The target is a DUF6841 domain-containing protein from the Leotiomyceta fungi, possibly one domain of a longer chain. Its binding site spans strands, helices and adjoining loops, mixing hydrophobic, polar and charged side chains. The starting design is a helical minibinder of 71 residues. All structures and outcomes here come from modelling and, though plausible, have not been checked by experiment.

Target sequence: MSSSESITEEAAQQLDNYLSTFNAGDFGGVAKFYDEPFVSISRAGVSVIRDHKAAEDLLVSTVERLKKDGFSNSVWAAPKKVIVLDEAGLVLVSCPCRRLRQDGTLCEQFTATYTMRKTDDQRWLIVAIHTHPFTNQLNQES

Starting design: PPITPIEAADELEEHFDEVSDDFKTMSKEEKIAVIREVLSSAGVDLSSFGAEDLLYVVIEFILYRMGLRYL

The predicted pose of the binder on its target:
């Protein structure tokens, strides 16, 4: 398996683990997938999240609000697109996401594109998140 | 069926440019009034919304402007 193929598989698996941890409600665990600091970016603005405690607090707050609308869990809605920026361990991973109610109806949907780096101790960390429309996916021609 | 607060927040984001930067310094009541005016002008039926529903939309819009809505 080539270095690029191995990195691609590792990064995609990390994003699956990230979503599984989120769906389990383990927001302290989800926070550990992030670098300190990391950035959250959309067309409308950017925030720097300084540390894991701040990340955990934001995640708890987000899910509390979503549950008022019946949120149950998130799913990846398509195969992940991985772009290797540096074979030493820097990638973009992009995937459309659906946030669902328990009965399978849609709460909301979006596309997330993650910048991930592999640390010297061989851990993958999310350093940036771009959120953009569900219909504007990375693999579409424009 | 009546529009949900999440759907109203989605609609408000389509009208992002109609909300001035003054929004961030407004009181809660002023923010609600701005949101109601923008959505009503866009043709959204808010007759089913109470104050808590409009506050939800305000919070989602604030988070959207910070790049945090979908964290």
């Amino acid at each position: 398996m080539s270095s690029s193929e191995s990195i691609t598989e590792e990064a995609a698996q990390q994003l699956d683990n990230y979503l599984s941890t989120f769906n389990a409600g383990d927001f302290g665990g989800v926070a550990k997938f992030y670098d300190e600091p990391f950035v959250s970016i959309s067309r409308a603005g950017v925030s720097v999240i300084r540390d894991h405690k701040a990340a955990e607090d934001l995640l708890v707050s987000t899910v509390e609000r979503l549950k008022k609308d019946g949120f149950s869990n998130s799913v990846w809605a398509a195969p992940k697109k991985v772009i290797v920026l540096d074979e030493a361990g820097l990638v973009l991973v992009s995937c459309p996401c659906r946030r669902l109610r328990q009965d399978g109806t849609l709460c909301e949907q979006f596309t997330a594109t993650y910048t991930m780096r592999k640390t010297d101790d061989q851990r993958w960390l999310i350093v940036a998140i771009h959120t953009h429309p569900f219909t504007n996916q990375l693999n579409q021609e424009s | 069926p009546p529009i949900t607060p999440i759907e109203a927040a989605d609609e408000l984001e389509e009208h992002f440019d109609e909300v001035s930067d003054d929004f961030k310094t407004m009181s809660k009541e002023e923010k609600i009034a701005v949101i109601r005016e923008v959505l009503s002008s866009a043709g959204v039926d808010l007759s089913s919304f109470g104050a808590e529903d409009l506050l939800y939309v305000v919070i989602e819009f604030i988070l959207y402007r910070m790049g945090l809505r979908y964290l």

Each mutant is made from, and compared with, the current lead, initially the starting design. Mutations always refer to the binder.

R65V+M66Q+G67H is a far poorer predicted binder, with no reliable placement on the target. In the lead, binder Arg65 only grazes target Ala44 and Gly45, while the backbones of Met66 and Gly67 hydrogen-bond to target Ser47 and Ser40. Histidine may crowd this close approach, although the three effects cannot be separated.

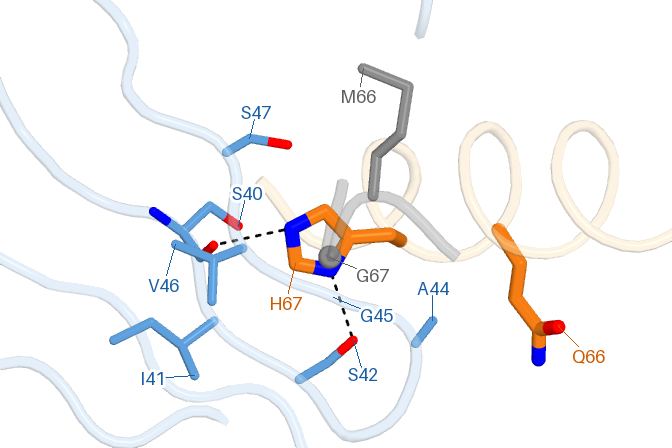
G67H and M66Q near target Ser40, Ser42 and Ser47, with old side chains gray, new ones orange and target residues blue. In every panel, a dashed line is a polar contact in that particular model; the text counts only contacts that most of the models share.

I59L+E60Q+M66P also underperforms badly in silico, and its position is uncertain. Binder Ile59 and Glu60 originally meet target Arg65, through packing and a salt bridge respectively. Glutamine removes the charge, and proline lacks the amide hydrogen that binder residue 66 may need to pair with target Ser47.

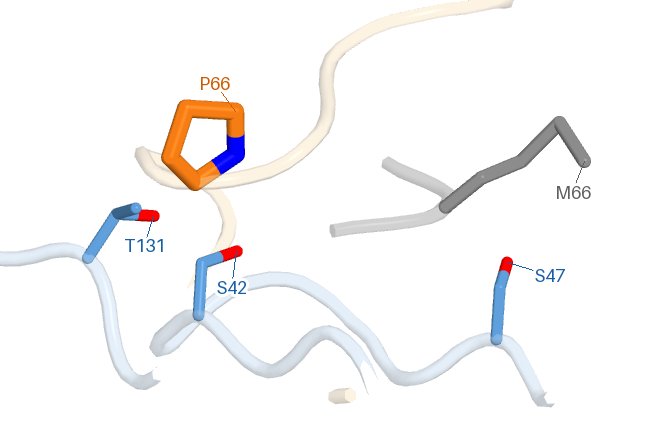
M66P, overlaid on the earlier pose, near target Ser42, Ser47 and Thr131.

L63A+R65Y+G67D is predicted to bind much worse, without a dependable pose. Binder Leu63 and Arg65 have only marginal target contacts, so suspicion falls on placing a charged side chain at binder position 67, beside target Ser40.

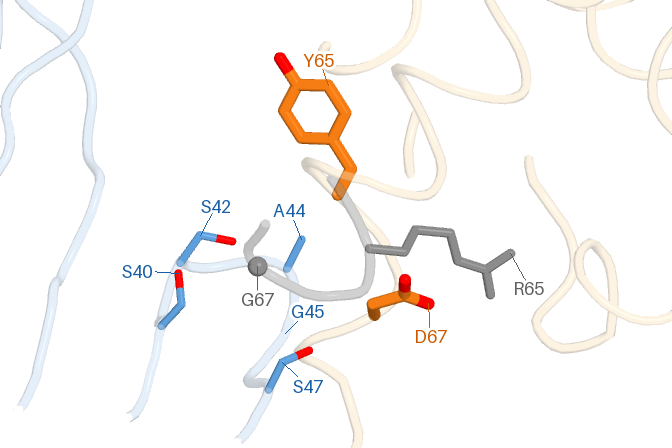
G67D and R65Y, overlaid on the earlier pose, near target Ser40, Ala44 and Gly45.

I6Y+I59W+L63Y performs far worse in silico and finds no convincing fit. Binder Ile6 normally rests on target Asp69 and Cys107, with Ile59 and, more loosely, Leu63 against target Arg65. Three aromatic rings may be too bulky for these spaces.

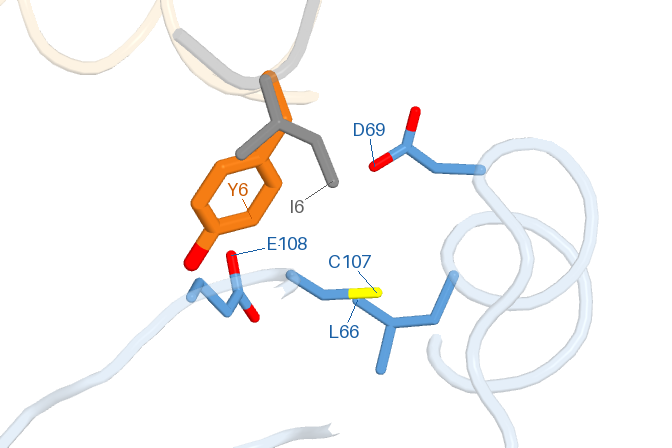
I6Y, overlaid on the earlier pose, near target Leu66, Asp69 and Cys107.

I6R+G67A+L71Q is a much poorer predicted binder, of uncertain placement. Besides altering binder Ile6 and Gly67, it replaces the terminal Leu71, which packs against target Phe38 and Leu58 and hydrogen-bonds through its backbone to target Arg99. Polar glutamine probably suits that hydrophobic patch poorly.

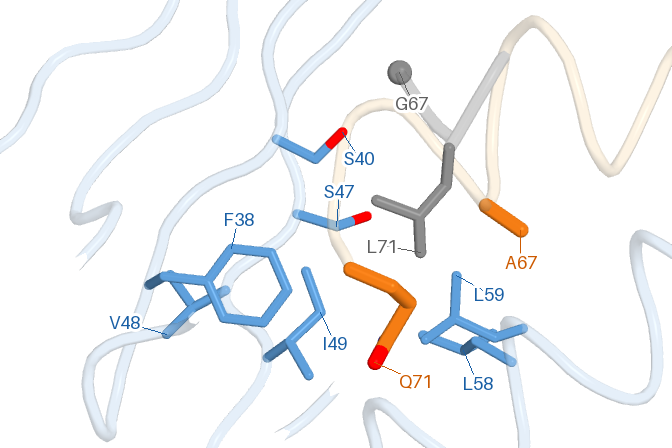
L71Q and G67A, overlaid on the earlier pose, near target Phe38, Ser40 and Leu58.

Y56W outperforms the starting design in silico and becomes the current lead. On the binder's third helix, Tyr56 lies against target Arg65, whereas tryptophan reaches target Lys68 and Asp69. Its broader ring plausibly covers their side chains well enough to offset a lost contact between binder Ile6 and target Cys107.

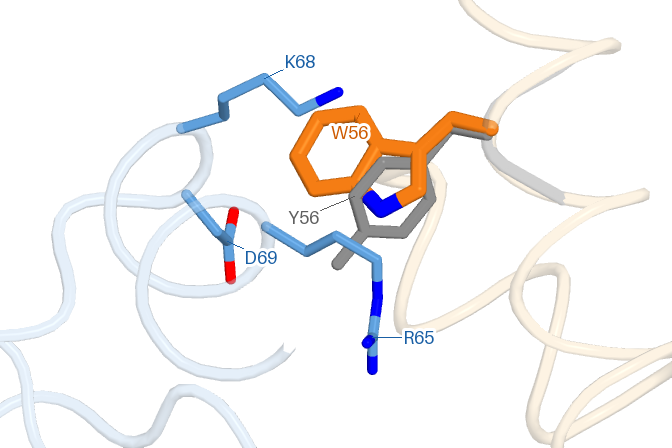
Y56W beside target Arg65, Lys68 and Asp69.

M66L+R69K+L71K is predicted to bind far worse, and the model cannot place it securely. Lysine could in principle preserve the salt bridge from binder Arg69 to target Glu108, and leucine the backbone bonds of binder Met66. A charge replacing binder Leu71, against target Phe38 and Leu58, seems the likelier problem.

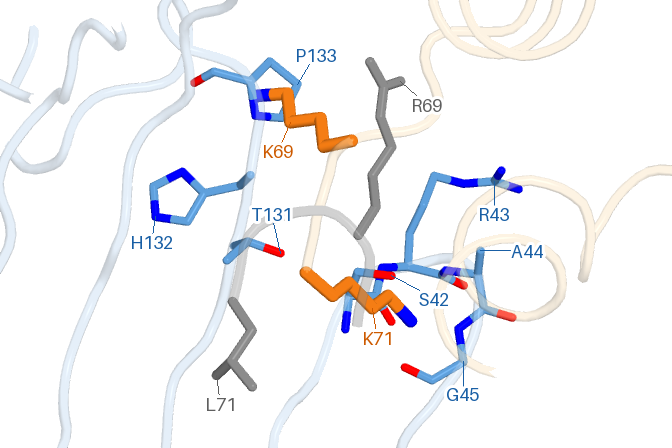
L71K and R69K, overlaid on the earlier pose, with target Ser42, Arg43 and Thr131.

L55E+R65L+Y70H is a better predicted binder and takes over as the current lead. Binder position 55 makes no persistent target contact, and position 65 still just brushes target Ala44 and Gly45. In the binder's tail, His70 retains tyrosine's backbone bond to target Arg99 and its packing on Glu108, Phe110 and Thr131, and adds a hydrogen bond to Glu108. That bond may help, despite binder Glu60 now lying near the same negative charge, but no mutation can be credited individually.

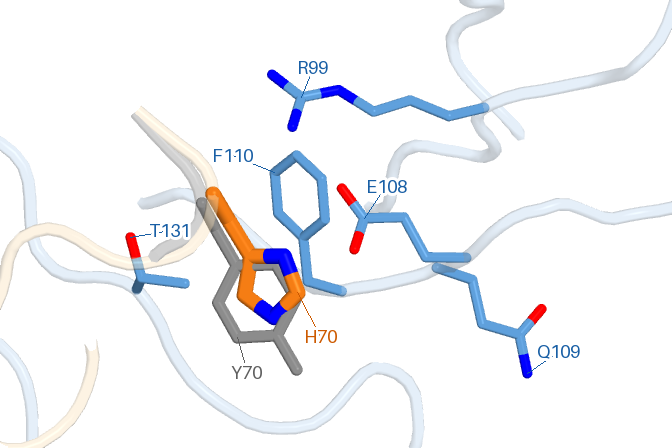
Y70H among target Arg99, Glu108, Phe110 and Thr131.

D17V+L68Y+L71Y underperforms heavily in silico, yielding no trustworthy pose. Valine cannot form the salt bridge between binder Asp17 and target Arg43. Tyrosines also replace binder Leu68, which lies on target Ser47, Ile49 and Leu58, and binder Leu71, possibly overfilling the hydrophobic patch.

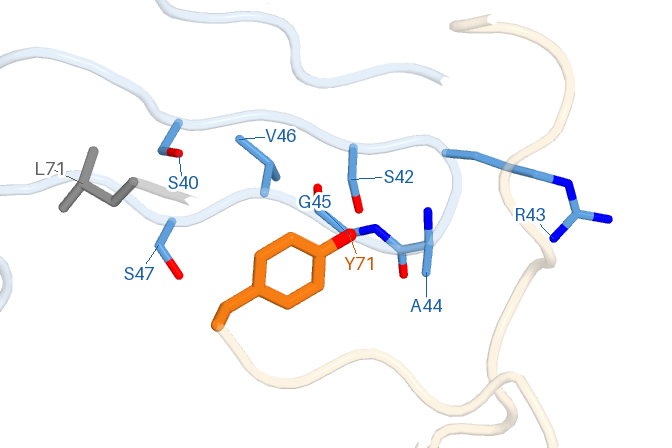
L71Y, overlaid on the earlier pose, with target Ser40, Ser42 and Ser47.

P1G leaves predicted binding essentially unchanged and is not kept. Neither residue at the binder's amino terminus steadily engages the target. Elsewhere, binder Asp10 replaces Glu60 as the like charge near target Glu108.

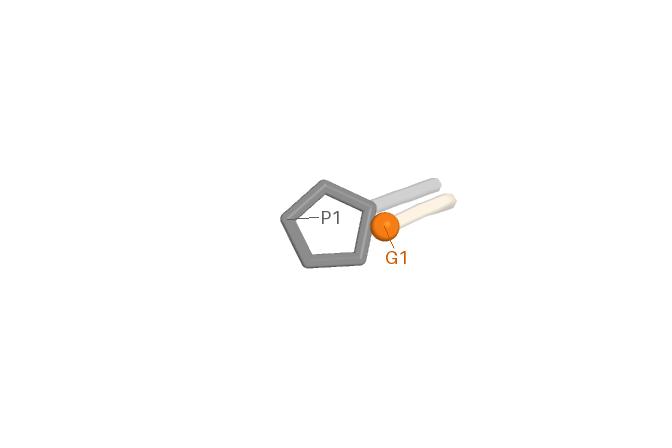
P1G, with no target residue close enough to draw.

F16I+Y64R+L68F is a far poorer predicted binder whose pose is unresolved. In the lead, binder Phe16 covers target Arg43 and Ala44, while binder Tyr64 lies against target Ser42 and Ala44 and forms a backbone hydrogen bond with Ser42. Losing both rings may weaken this contact, and phenylalanine may crowd the space occupied by binder Leu68.

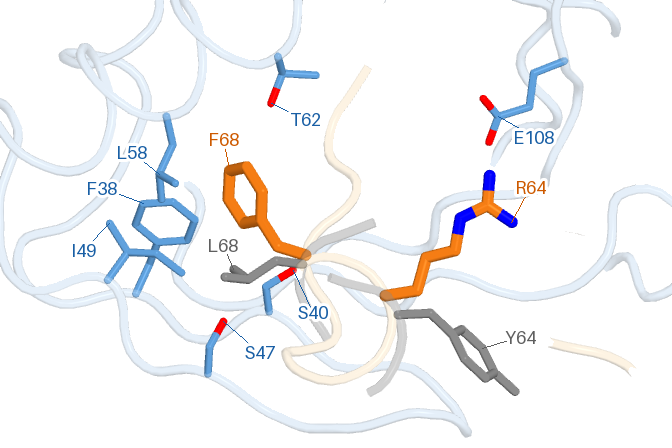
L68F and Y64R near target Ser40, Ser47, Ile49 and Leu58.

F16Y+W56Y+H70D is predicted to bind much worse and has no reliable placement. It adds a hydroxyl to binder Phe16, undoes the favorable Trp56 and replaces binder His70 with an acid. Aspartate would probably repel target Glu108 and offer little surface to target Phe110.

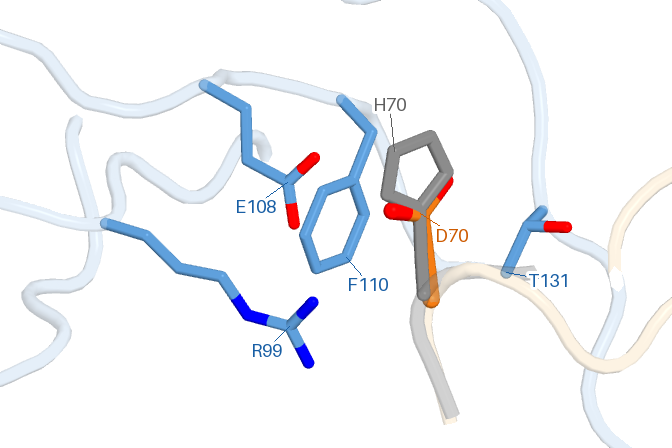
H70D near target Arg99, Glu108, Phe110 and Thr131.

I6L+F16Y+H70Y outperforms the current lead in silico and replaces it. Binder Leu6 contacts target Asp69 and Cys107, where isoleucine had come to touch Asp69 and Glu108. Binder Tyr16 keeps the packing on target Arg43 and Ala44, and the restored Tyr70 keeps histidine's contacts except its hydrogen bond to target Glu108, which is evidently dispensable. Binder Trp56 loses a contact with target Arg65 that was present in the previous lead. These shifts do not clearly explain the gain.

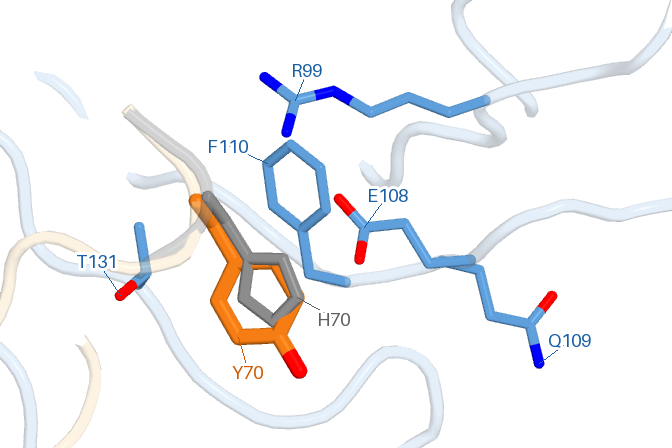
H70Y among target Arg99, Glu108, Phe110 and Thr131.

L6F alone makes a much poorer predicted binder. The ring, on the binder's first helix, keeps contact with target Asp69 but trades Cys107 for Leu66 and Glu108. Binder Leu63 now leans on target Arg65, and binder Glu60 leaves the vicinity of target Glu108. Phenylalanine may be large enough to shift the helices, consistent with the earlier tyrosine and arginine mutants here.

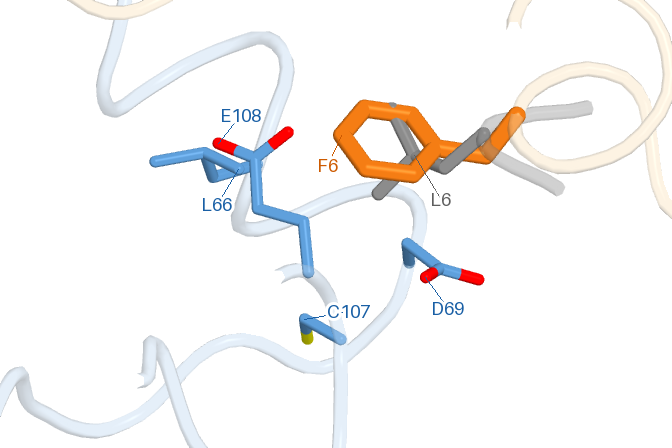
L6F near target Leu66, Asp69, Cys107 and Glu108.

M66K performs about as well as the current lead in silico and is not adopted. Lysine preserves methionine's backbone hydrogen bonds to target Ser47, suggesting that the main chain matters most here. The earlier losses involving glutamine or leucine at this position may therefore stem from their accompanying mutations.

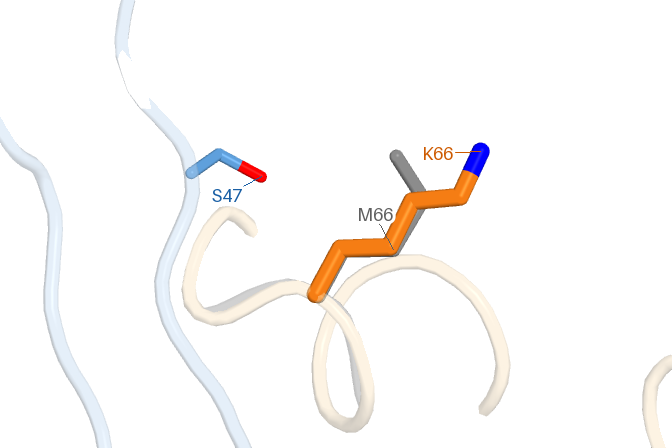
M66K beside target Ser47.

I59E+L68F+R69D is predicted to bind far worse, with no settled pose. Binder Ile59 now only skims target Arg65, but aspartate in place of binder Arg69 would turn the salt bridge with target Glu108 into a repulsion. The ring replacing binder Leu68 may add crowding.

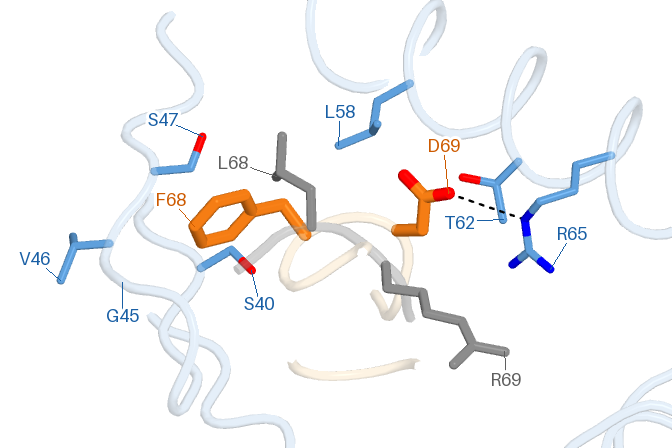
L68F and R69D near target Ser47, Leu58 and Arg65.

L68Y on its own underperforms sharply in silico. Like leucine, tyrosine lies on target Ser47, Ile49 and Leu58, but binder Tyr64 loses its backbone bond to target Ser42, and binder Met66 its main-chain pairing with target Ser47. Binder Asp10 also approaches target Glu108, and binder Leu63 meets target Arg65. The larger ring probably pries the neighboring backbone away, which fits every mutant with an aromatic residue here.

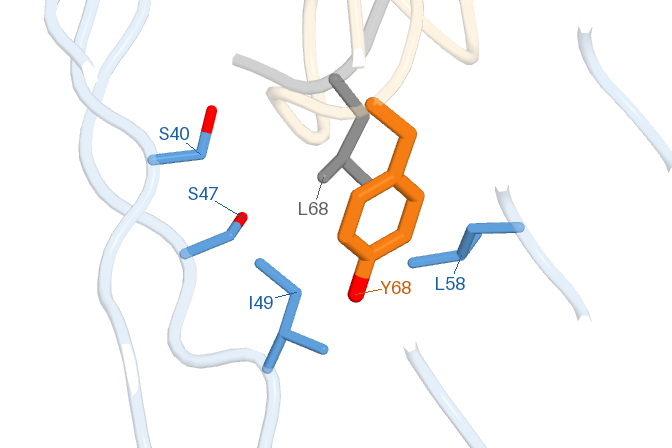
L68Y against target Ser40, Ser47, Ile49 and Leu58.

V19I is neither a better nor a poorer predicted binder, and the current lead stands. This binder loop position has no lasting target contact with either side chain.

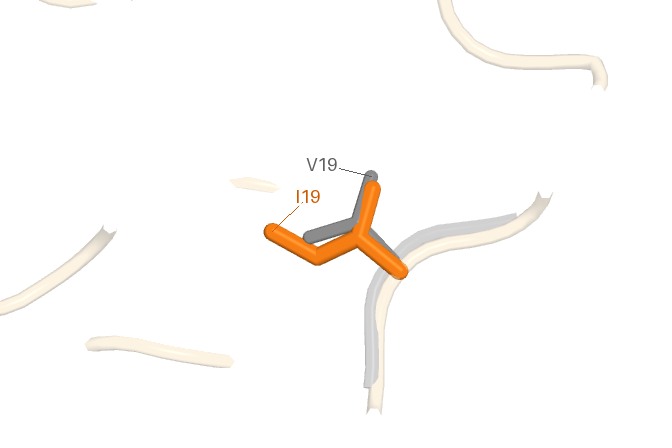
V19I, with no target residue near enough to show.

The best design overall carries I6L+F16Y+L55E+Y56W+R65L, with Tyr70 restored. It is predicted to bind far better than the starting design, and its interface is modelled with confidence.

Final design: PPITPLEAADELEEHYDEVSDDFKTMSKEEKIAVIREVLSSAGVDLSSFGAEDLEWVVIEFILYLMGLRYL

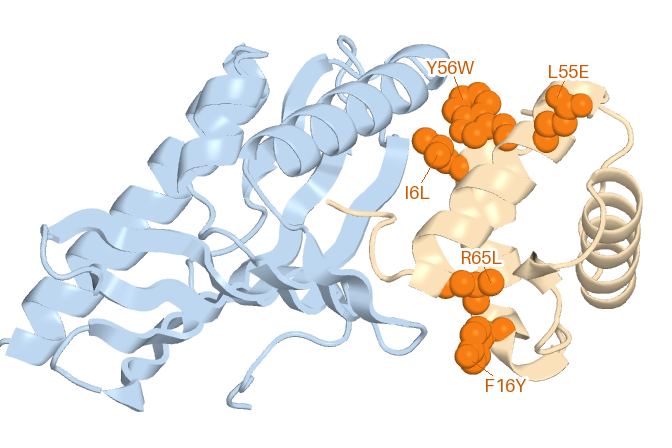
The final complex, with the target pale blue, the binder pale orange and side chains that differ from the start as orange spheres.

The predictions favor a binder whose carboxy-terminal segment fits closely against the target's strands. Backbone hydrogen bonds run from binder Tyr64, Met66 and Gly67 to target Ser42, Ser47 and Ser40, and from binder Tyr70 and Leu71 to target Arg99. Binder position 66 tolerates lysine, while glycine appears safest at 67. Leucines at binder positions 68 and 71 suit the hydrophobic patch of target Phe38, Ile49 and Leu58, and tyrosine or histidine at 70 covers target Phe110 and Thr131.

Around this core, the predictions favor an aliphatic residue at binder position 6, tryptophan at 56 against target Lys68 and Asp69, and aromatic rings at 16 and 64 beside target Ala44. Binder Asp17, Glu60 and Arg69 complement the charges of target Arg43, Arg65 and Glu108, respectively. The clearest things to avoid are aromatic rings at binder positions 6 and 68, each costly as a single mutation. On the weaker evidence of combined mutations, the predictions also disfavor proline at 66, any side chain at 67, acids at 69 or 70, and polar or bulky residues at 71.